Biochemist: The target is a CENP-V/GFA domain-containing protein from saccharomyceta: MVQRATATCFCGAVQLEFPAEGEDMVDSFICNCTDCRKITASMFASNFIVKDSSMKHVRGEEKLTQYAQNKTIESGNTMTNFFCSVCGTLMYRRSSGFPGMSITRIGTVDDFSLHETLLKPRIEQFTKDRVSWFHGGDGVEQVEGNYYAGGK

The starting minibinder is: GGSGGSSGGSREELEELLRRKRRQLERIRRLMRASESDLAEVKEKMKKANKKSSAKLKKKKAEVEEFMAELRAEMKMVEEEIKELEKQLS

Predicted complex (target, then binder):
Amino acid sequence: MVQRATATCFCGAVQLEFPAEGEDMVDSFICNCTDCRKITASMFASNFIVKDSSMKHVRGEEKLTQYAQNKTIESGNTMTNFFCSVCGTLMYRRSSGFPGMSITRIGTVDDFSLHETLLKPRIEQFTKDRVSWFHGGDGVEQVEGNYYAGGK
Amino acid sequence: GGSGGSSGGSREELEELLRRKRRQLERIRRLMRASESDLAEVKEKMKKANKKSSAKLKKKKAEVEEFMAELRAEMKMVEEEIKELEKQLS
Repeated sequence: MVQRATATCFCGAVQLEFPAEGEDMVDSFICNCTDCRKITASMFASNFIVKDSSMKHVRGEEKLTQYAQNKTIESGNTMTNFFCSVCGTLMYRRSSGFPGMSITRIGTVDDFSLHETLLKPRIEQFTKDRVSWFHGGDGVEQVEGNYYAGGK
Repeated sequence: GGSGGSSGGSREELEELLRRKRRQLERIRRLMRASESDLAEVKEKMKKANKKSSAKLKKKKAEVEEFMAELRAEMKMVEEEIKELEKQLS
């Protein structure tokens, strides 16, 4: 039996439930790429990947606003961002090149202890784009570029 | 302490890389199983689809099949890397 957890936007209108461990919590990672910095308005994104069929919208799915773009992706894949329409919190991203998965945001997870345990990033990608004053976390595997083949 | 290119340092680096490659392989396997589940679900929905929804399901099926092909190629490459590392450590 796997631990399940919730993630909630800042205003509370959107809430997700997901497995925090086991088969359907595929991975957790940091991305330093400039797209991630722009979309998060922060110096990096902190993410975990869950299978869509194991993630539930507890409430507020109808309040999600989508923003899709493929202008920076030569393969033609589309990255779709899902924001709470009330408060703007980015809840998850989906890529046509990464079907059936949601790239969900560690910082939206309500049990803060999970940020440091089950959901602690295992990989830090695009370290070549990392700001010079940040040196990453202990025990996190660093990759200069894209770690996931589908992310071209 | 040892300094310079002792075999202990080189072995430790190879062992760490092997652990990383094994974790990578496990992630690929998880993605493959998830995709197999998605493919099965899409095929079931296609049995009940009307004309309009059938086109969307066909596109989704193709996307999942293409992703699975990419995963198989990546899995093969990582498996060969693991085999080579295991040989070097034997």

Structural biologist: Every structure and binding outcome here is computed, not measured.

Biochemist: The first mutant is R20→A/V64→T. Binder R20, on helix 1, rests against target E141, and V64, on helix 2, against target P99. Is predicted binding increased, decreased or unchanged?

Structural biologist: Decreased, with no reliable pose. Shortening the arginine or making the valine polar could each cost packing, but their effects can't be separated. The starting design remains our template.

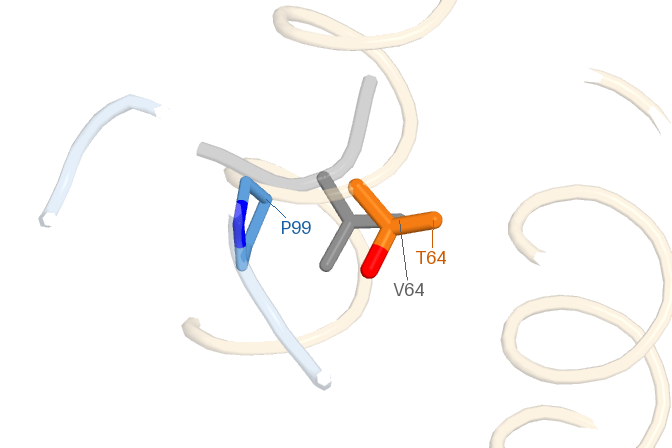
V64→T beside target P99, with the old side chain gray, the new one orange and target residues blue. The close-ups each come from a single predicted structure, whose polar contacts are dashed; the text counts only contacts that most of the models share.

Biochemist: E74, on helix 2, only grazes target A149. Is modelled binding lower or higher after E74→H?

Structural biologist: Higher. Histidine lies against target A149 and G150 and hydrogen-bonds to the G150 backbone, so its ring probably suits this loop's small residues. Binder R20 and R30 also gain salt bridges to target E141 and E23, respectively. This becomes the template.

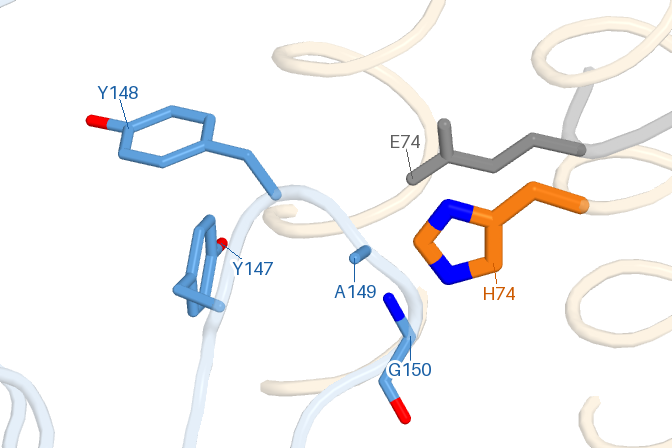
E74→H with target Y147, Y148, A149 and G150.

Biochemist: Binder L31 nestles among target V26, F98, M101 and Y148, while F67 meets target F98, P99 and M101. Suppose I claim L31→S/F67→M is a better predicted binder than the template?

Structural biologist: I disagree; it is predicted to be far worse and has no dependable pose. Both substitutions probably erode the same hydrophobic cluster, though neither is tested alone.

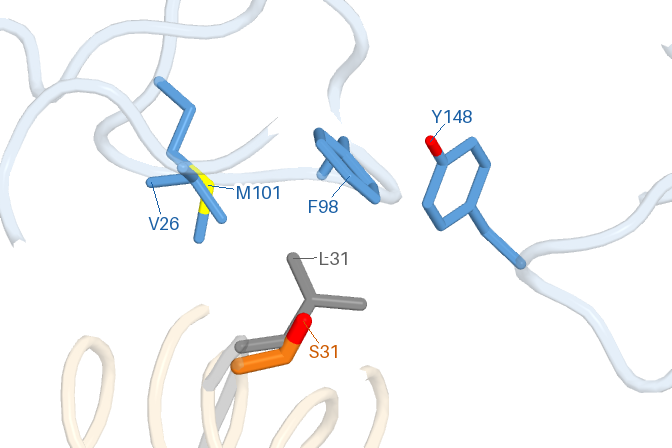
L31→S overlaid on the template's pose, with target V26, F98, M101 and Y148.

Biochemist: R33, on helix 1, forms a salt bridge with target E23. Is R33→E a predicted gain or loss?

Structural biologist: Seemingly a large loss. Glutamate finds no stable partner, and binder R30 loses its bridge to E23 too. That acidic loop residue apparently favors positive neighbors.

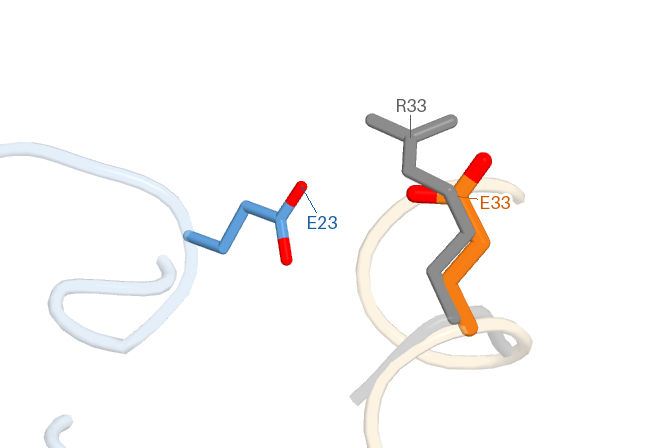
R33→E with target E23.

Biochemist: S37, on helix 1, hydrogen-bonds to target K51. How would you classify the computed effect of S37→W on binding?

Structural biologist: Sharply decreased. Tryptophan merely brushes K51, and binder E41 loses its salt bridge to that lysine. The bulky ring probably disrupts a polar arrangement that serine fits.

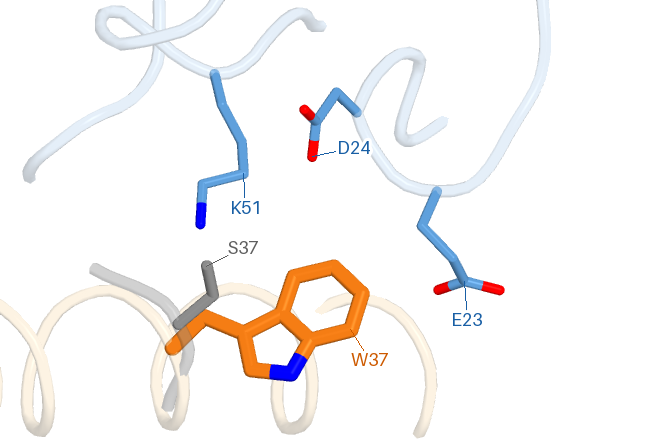
S37→W with target E23, D24 and K51.

Biochemist: V42, on helix 1, has no lasting target contact. Does V42→T make predicted binding lower or higher?

Structural biologist: Higher, so it joins the template. Threonine makes no lasting contact either, and binder A34 stops packing against target K51. The contacts don't explain this gain.

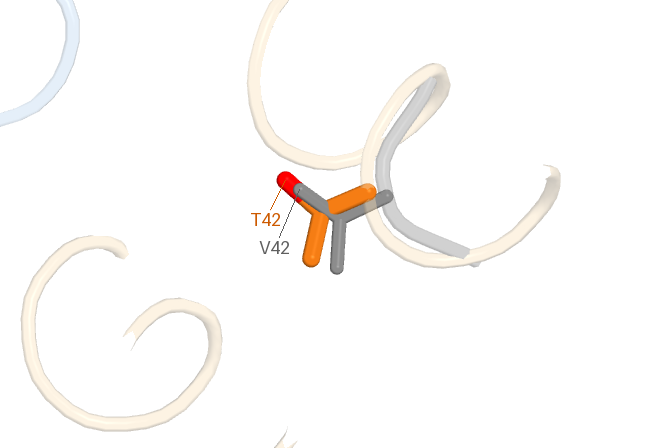
V42→T, with no target residue near enough to draw.

Biochemist: Binder R30 hydrogen-bonds to the backbone of target G22, M25 and V26, leans on V26 and sits near the like-charged target R122. K87, on helix 2, has no steady partner. Agree or disagree: R30→K/K87→R beats the template in the predictions.

Structural biologist: Agree, and both are carried forward. K30 keeps the G22 and M25 bonds, packs against E23 and V26, and is no longer close to R122. Binder H74 adds a bond to the target Y148 backbone, while R87 stays out of contact. Reduced repulsion may help, but neither substitution can be credited alone.

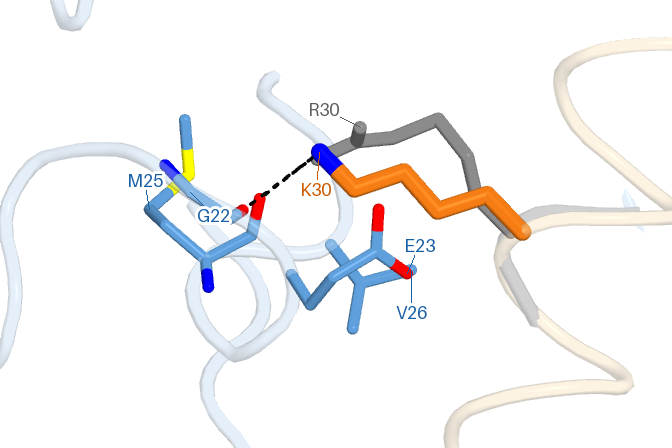
R30→K with target G22, E23, M25 and V26.

Biochemist: Binder R33 still pairs with target E23. Is R33→Y a modelled gain or loss?

Structural biologist: A large loss, it seems. Tyrosine rests on E23 but can't form a salt bridge, and binder H74 loses its Y148 bond. Packing apparently can't replace the charge.

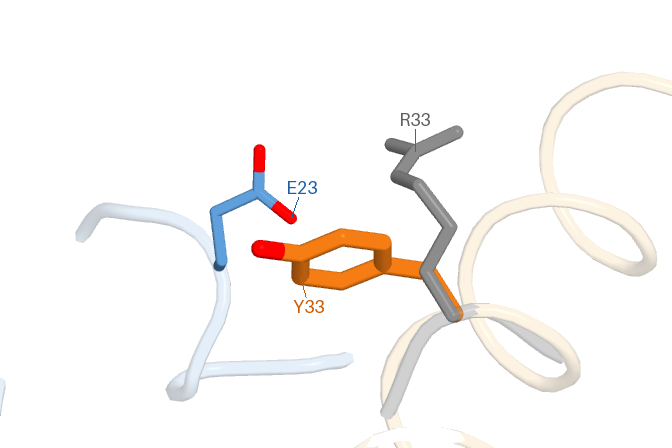
R33→Y with target E23.

Biochemist: And R33→E on the present template, again replacing the partner of target E23: is predicted binding increased, decreased or unchanged?

Structural biologist: Greatly decreased. This time the glutamate sits close to E23, turning attraction into likely repulsion. Every replacement tried here points to a need for positive charge.

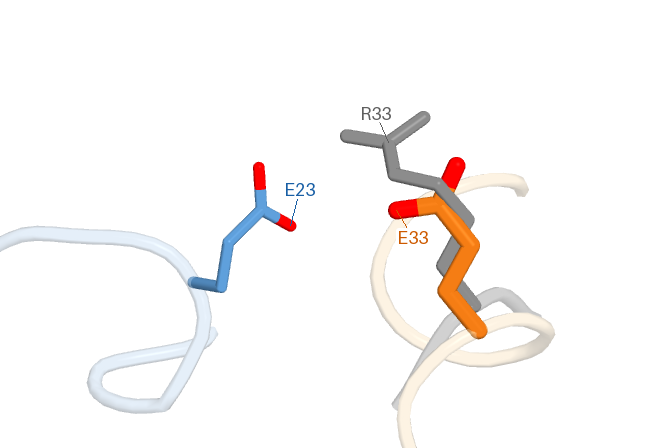
R33→E with target E23.

Biochemist: Binder K30 reaches the backbone of target G22 and M25 and lies along E23 and V26. Is computed binding lower or higher with K30→T?

Structural biologist: Much lower. Threonine keeps only the V26 contact. It is probably too short to reach the backbone carbonyls that a lysine's charged tip can bind.

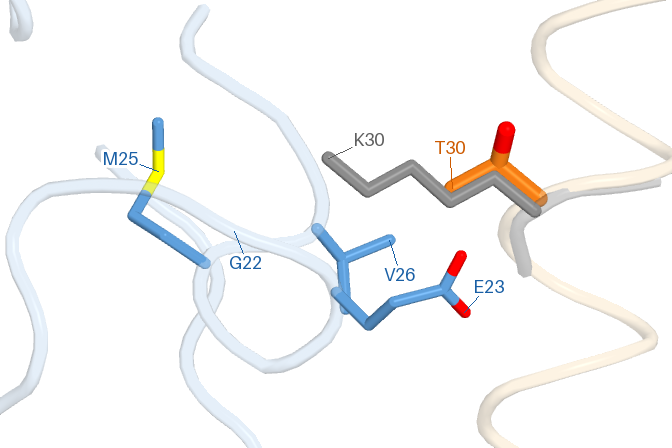
K30→T with target G22, E23, M25 and V26.

Biochemist: R27, on helix 1, forms salt bridges with target D27 and E141, packs against target I123 and Y147, and hydrogen-bonds to Y147. K60, on helix 2, skims target G100. My claim is that R27→F/K60→L improves predicted binding.

Structural biologist: I disagree; it is predicted to bind worse. Phenylalanine contacts target V26, D27, Y147 and Y148 but gives up the arginine's polar bonds, while leucine hardly reaches target P99. Binder E41 also loses its links to target K51 and S53, though binder D38 picks up K51. The missing arginine is a plausible cause, but it isn't isolated here.

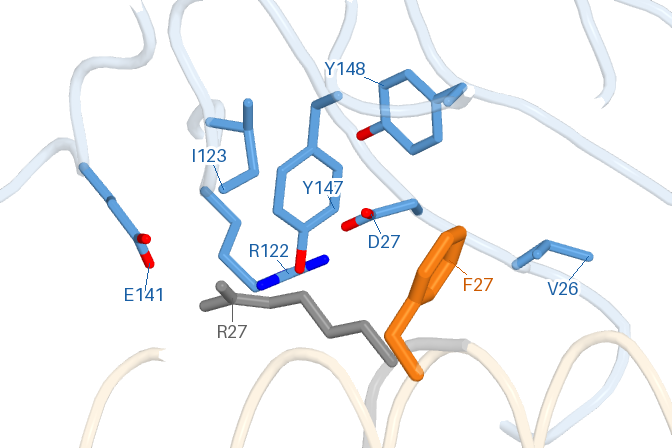
R27→F with target V26, D27, R122, I123, E141, Y147 and Y148.

Biochemist: D38, on helix 1, lightly touches target K51, P99 and G100. Do the predictions make D38→E a gain or a loss?

Structural biologist: Seemingly a loss, even though glutamate settles against G100 and binder A34 regains K51. The contacts offer no clear reason.

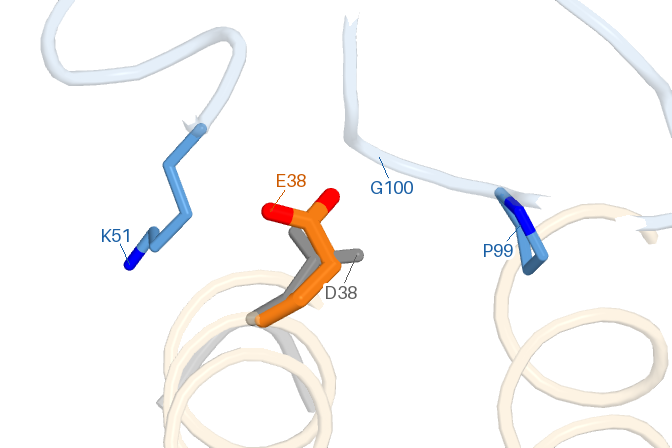
D38→E with target K51, P99 and G100.

Biochemist: Now R27→E alone, replacing the arginine that bridges target D27 and E141. How do you classify the effect on modelled binding?

Structural biologist: Strongly decreased, and no trustworthy pose emerges. An acid facing those target acids would presumably be repelled.

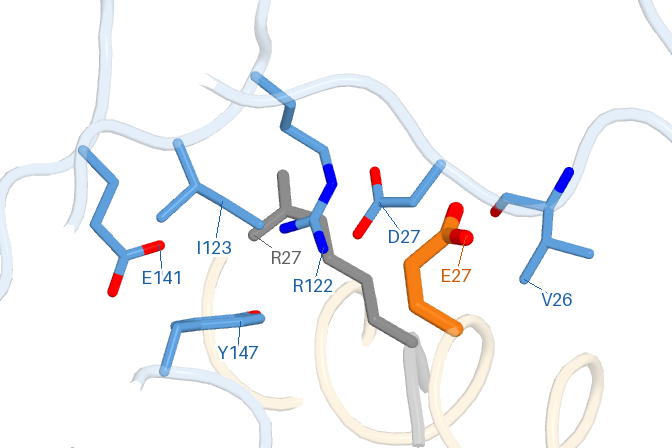
R27→E with target V26, D27, R122, I123, E141 and Y147.

Biochemist: K30→A swaps out the lysine bonded to the backbone of target G22 and M25. Is predicted binding lower or higher?

Structural biologist: Far lower. Alanine loses those bonds and scarcely meets target V26, which again suggests that reach and a hydrogen-bonding tip matter.

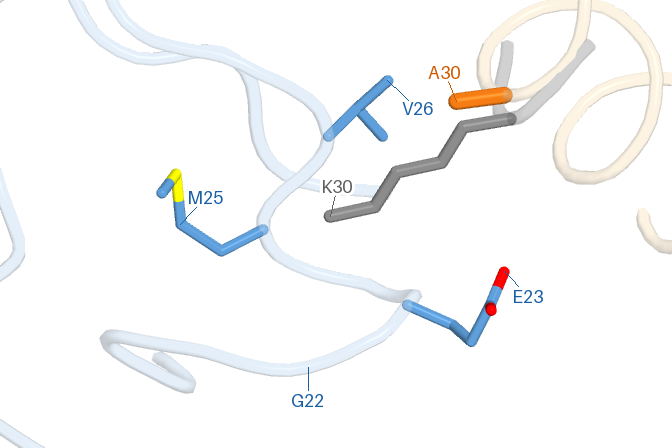
K30→A with target G22, E23, M25 and V26.

Biochemist: R27→D/E63→I changes that same bridging arginine and a helix 2 glutamate resting on target P99. Would you agree that it is a better predicted binder?

Structural biologist: No, it is predicted to be far worse. The aspartate pairs with target R122 and keeps a hydrogen bond to Y147, but sits near the target's own D27. Binder R23 loses target E141 and ends up beside the like-charged R122. Isoleucine still contacts P99. Charge reversal is the likelier culprit, given R27→E, though E63→I may contribute.

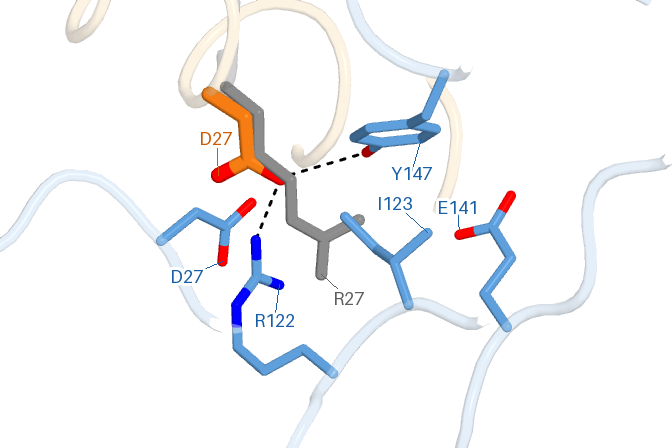
R27→D with target D27, R122, I123, E141 and Y147.

Biochemist: K30→Y/L31→F alters the lysine that holds the target backbone and the leucine among target V26, F98, M101 and Y148. Is that a computed gain or loss?

Structural biologist: Apparently a heavy loss, without a credible pose. The rings may crowd the site, and the lysine's charge is gone, but I can't apportion the blame.

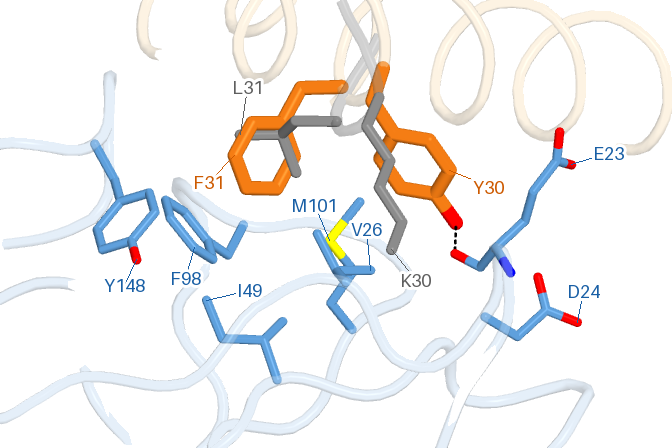
K30→Y/L31→F with target E23, D24, V26, I49, F98, M101 and Y148.

Biochemist: With K30→I replacing the lysine that spans target G22, E23, M25 and V26, is predicted binding increased, decreased or unchanged?

Structural biologist: Decreased, though less severely than with alanine or threonine. Isoleucine retains V26 but loses the backbone bonds, and binder R27 loses its salt bridge to target E141 and its hydrogen bond to Y147. Hydrophobic bulk may partly compensate for the missing lysine.

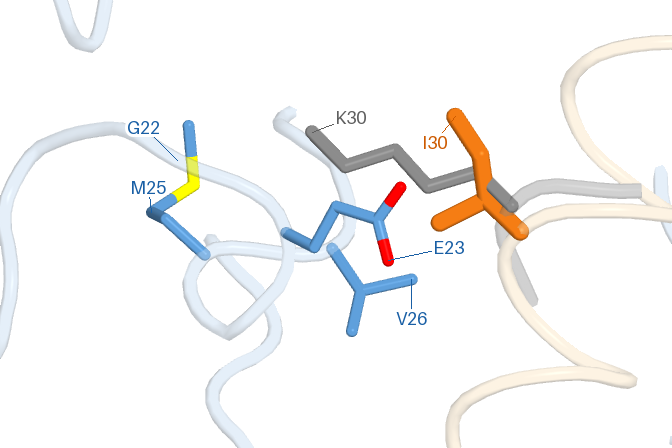
K30→I with target G22, E23, M25 and V26.

Biochemist: Which design comes out best overall?

Structural biologist: The one carrying R30→K/V42→T/E74→H/K87→R. It is predicted to bind far better than the start, with a confidently modelled interface. Its sequence is: GGSGGSSGGSREELEELLRRKRRQLERIRKLMRASESDLAETKEKMKKANKKSSAKLKKKKAEVEEFMAELRAHMKMVEEEIKELERQLS

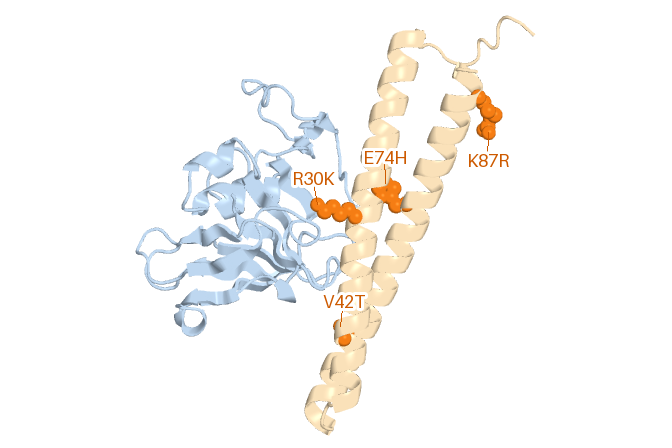
The final complex, with the target pale blue, the binder pale orange and side chains that differ from the start as orange spheres.

Biochemist: What does this target want from a binder?

Structural biologist: The predictions favor long, positive side chains along helix 1: R27 for target D27 and E141, K30 for the G22 and M25 backbone, and R33 for E23, with binder R20 and R23 also meeting E141. Small, polar S37 and acidic E41 suit target K51.

Binder L31, V64 and F67 supply hydrophobic contact around target V26, F98 and P99, though they are only ever changed alongside other residues. On helix 2, H74 is favored over glutamate against the target loop from Y148 to G150.

The predictions disfavor acids at binder positions 27 and 33, short or uncharged side chains at 30, tyrosine at 33, tryptophan at 37 and glutamate at 38. Above all, they discourage trading a salt bridge or backbone hydrogen bond for packing alone.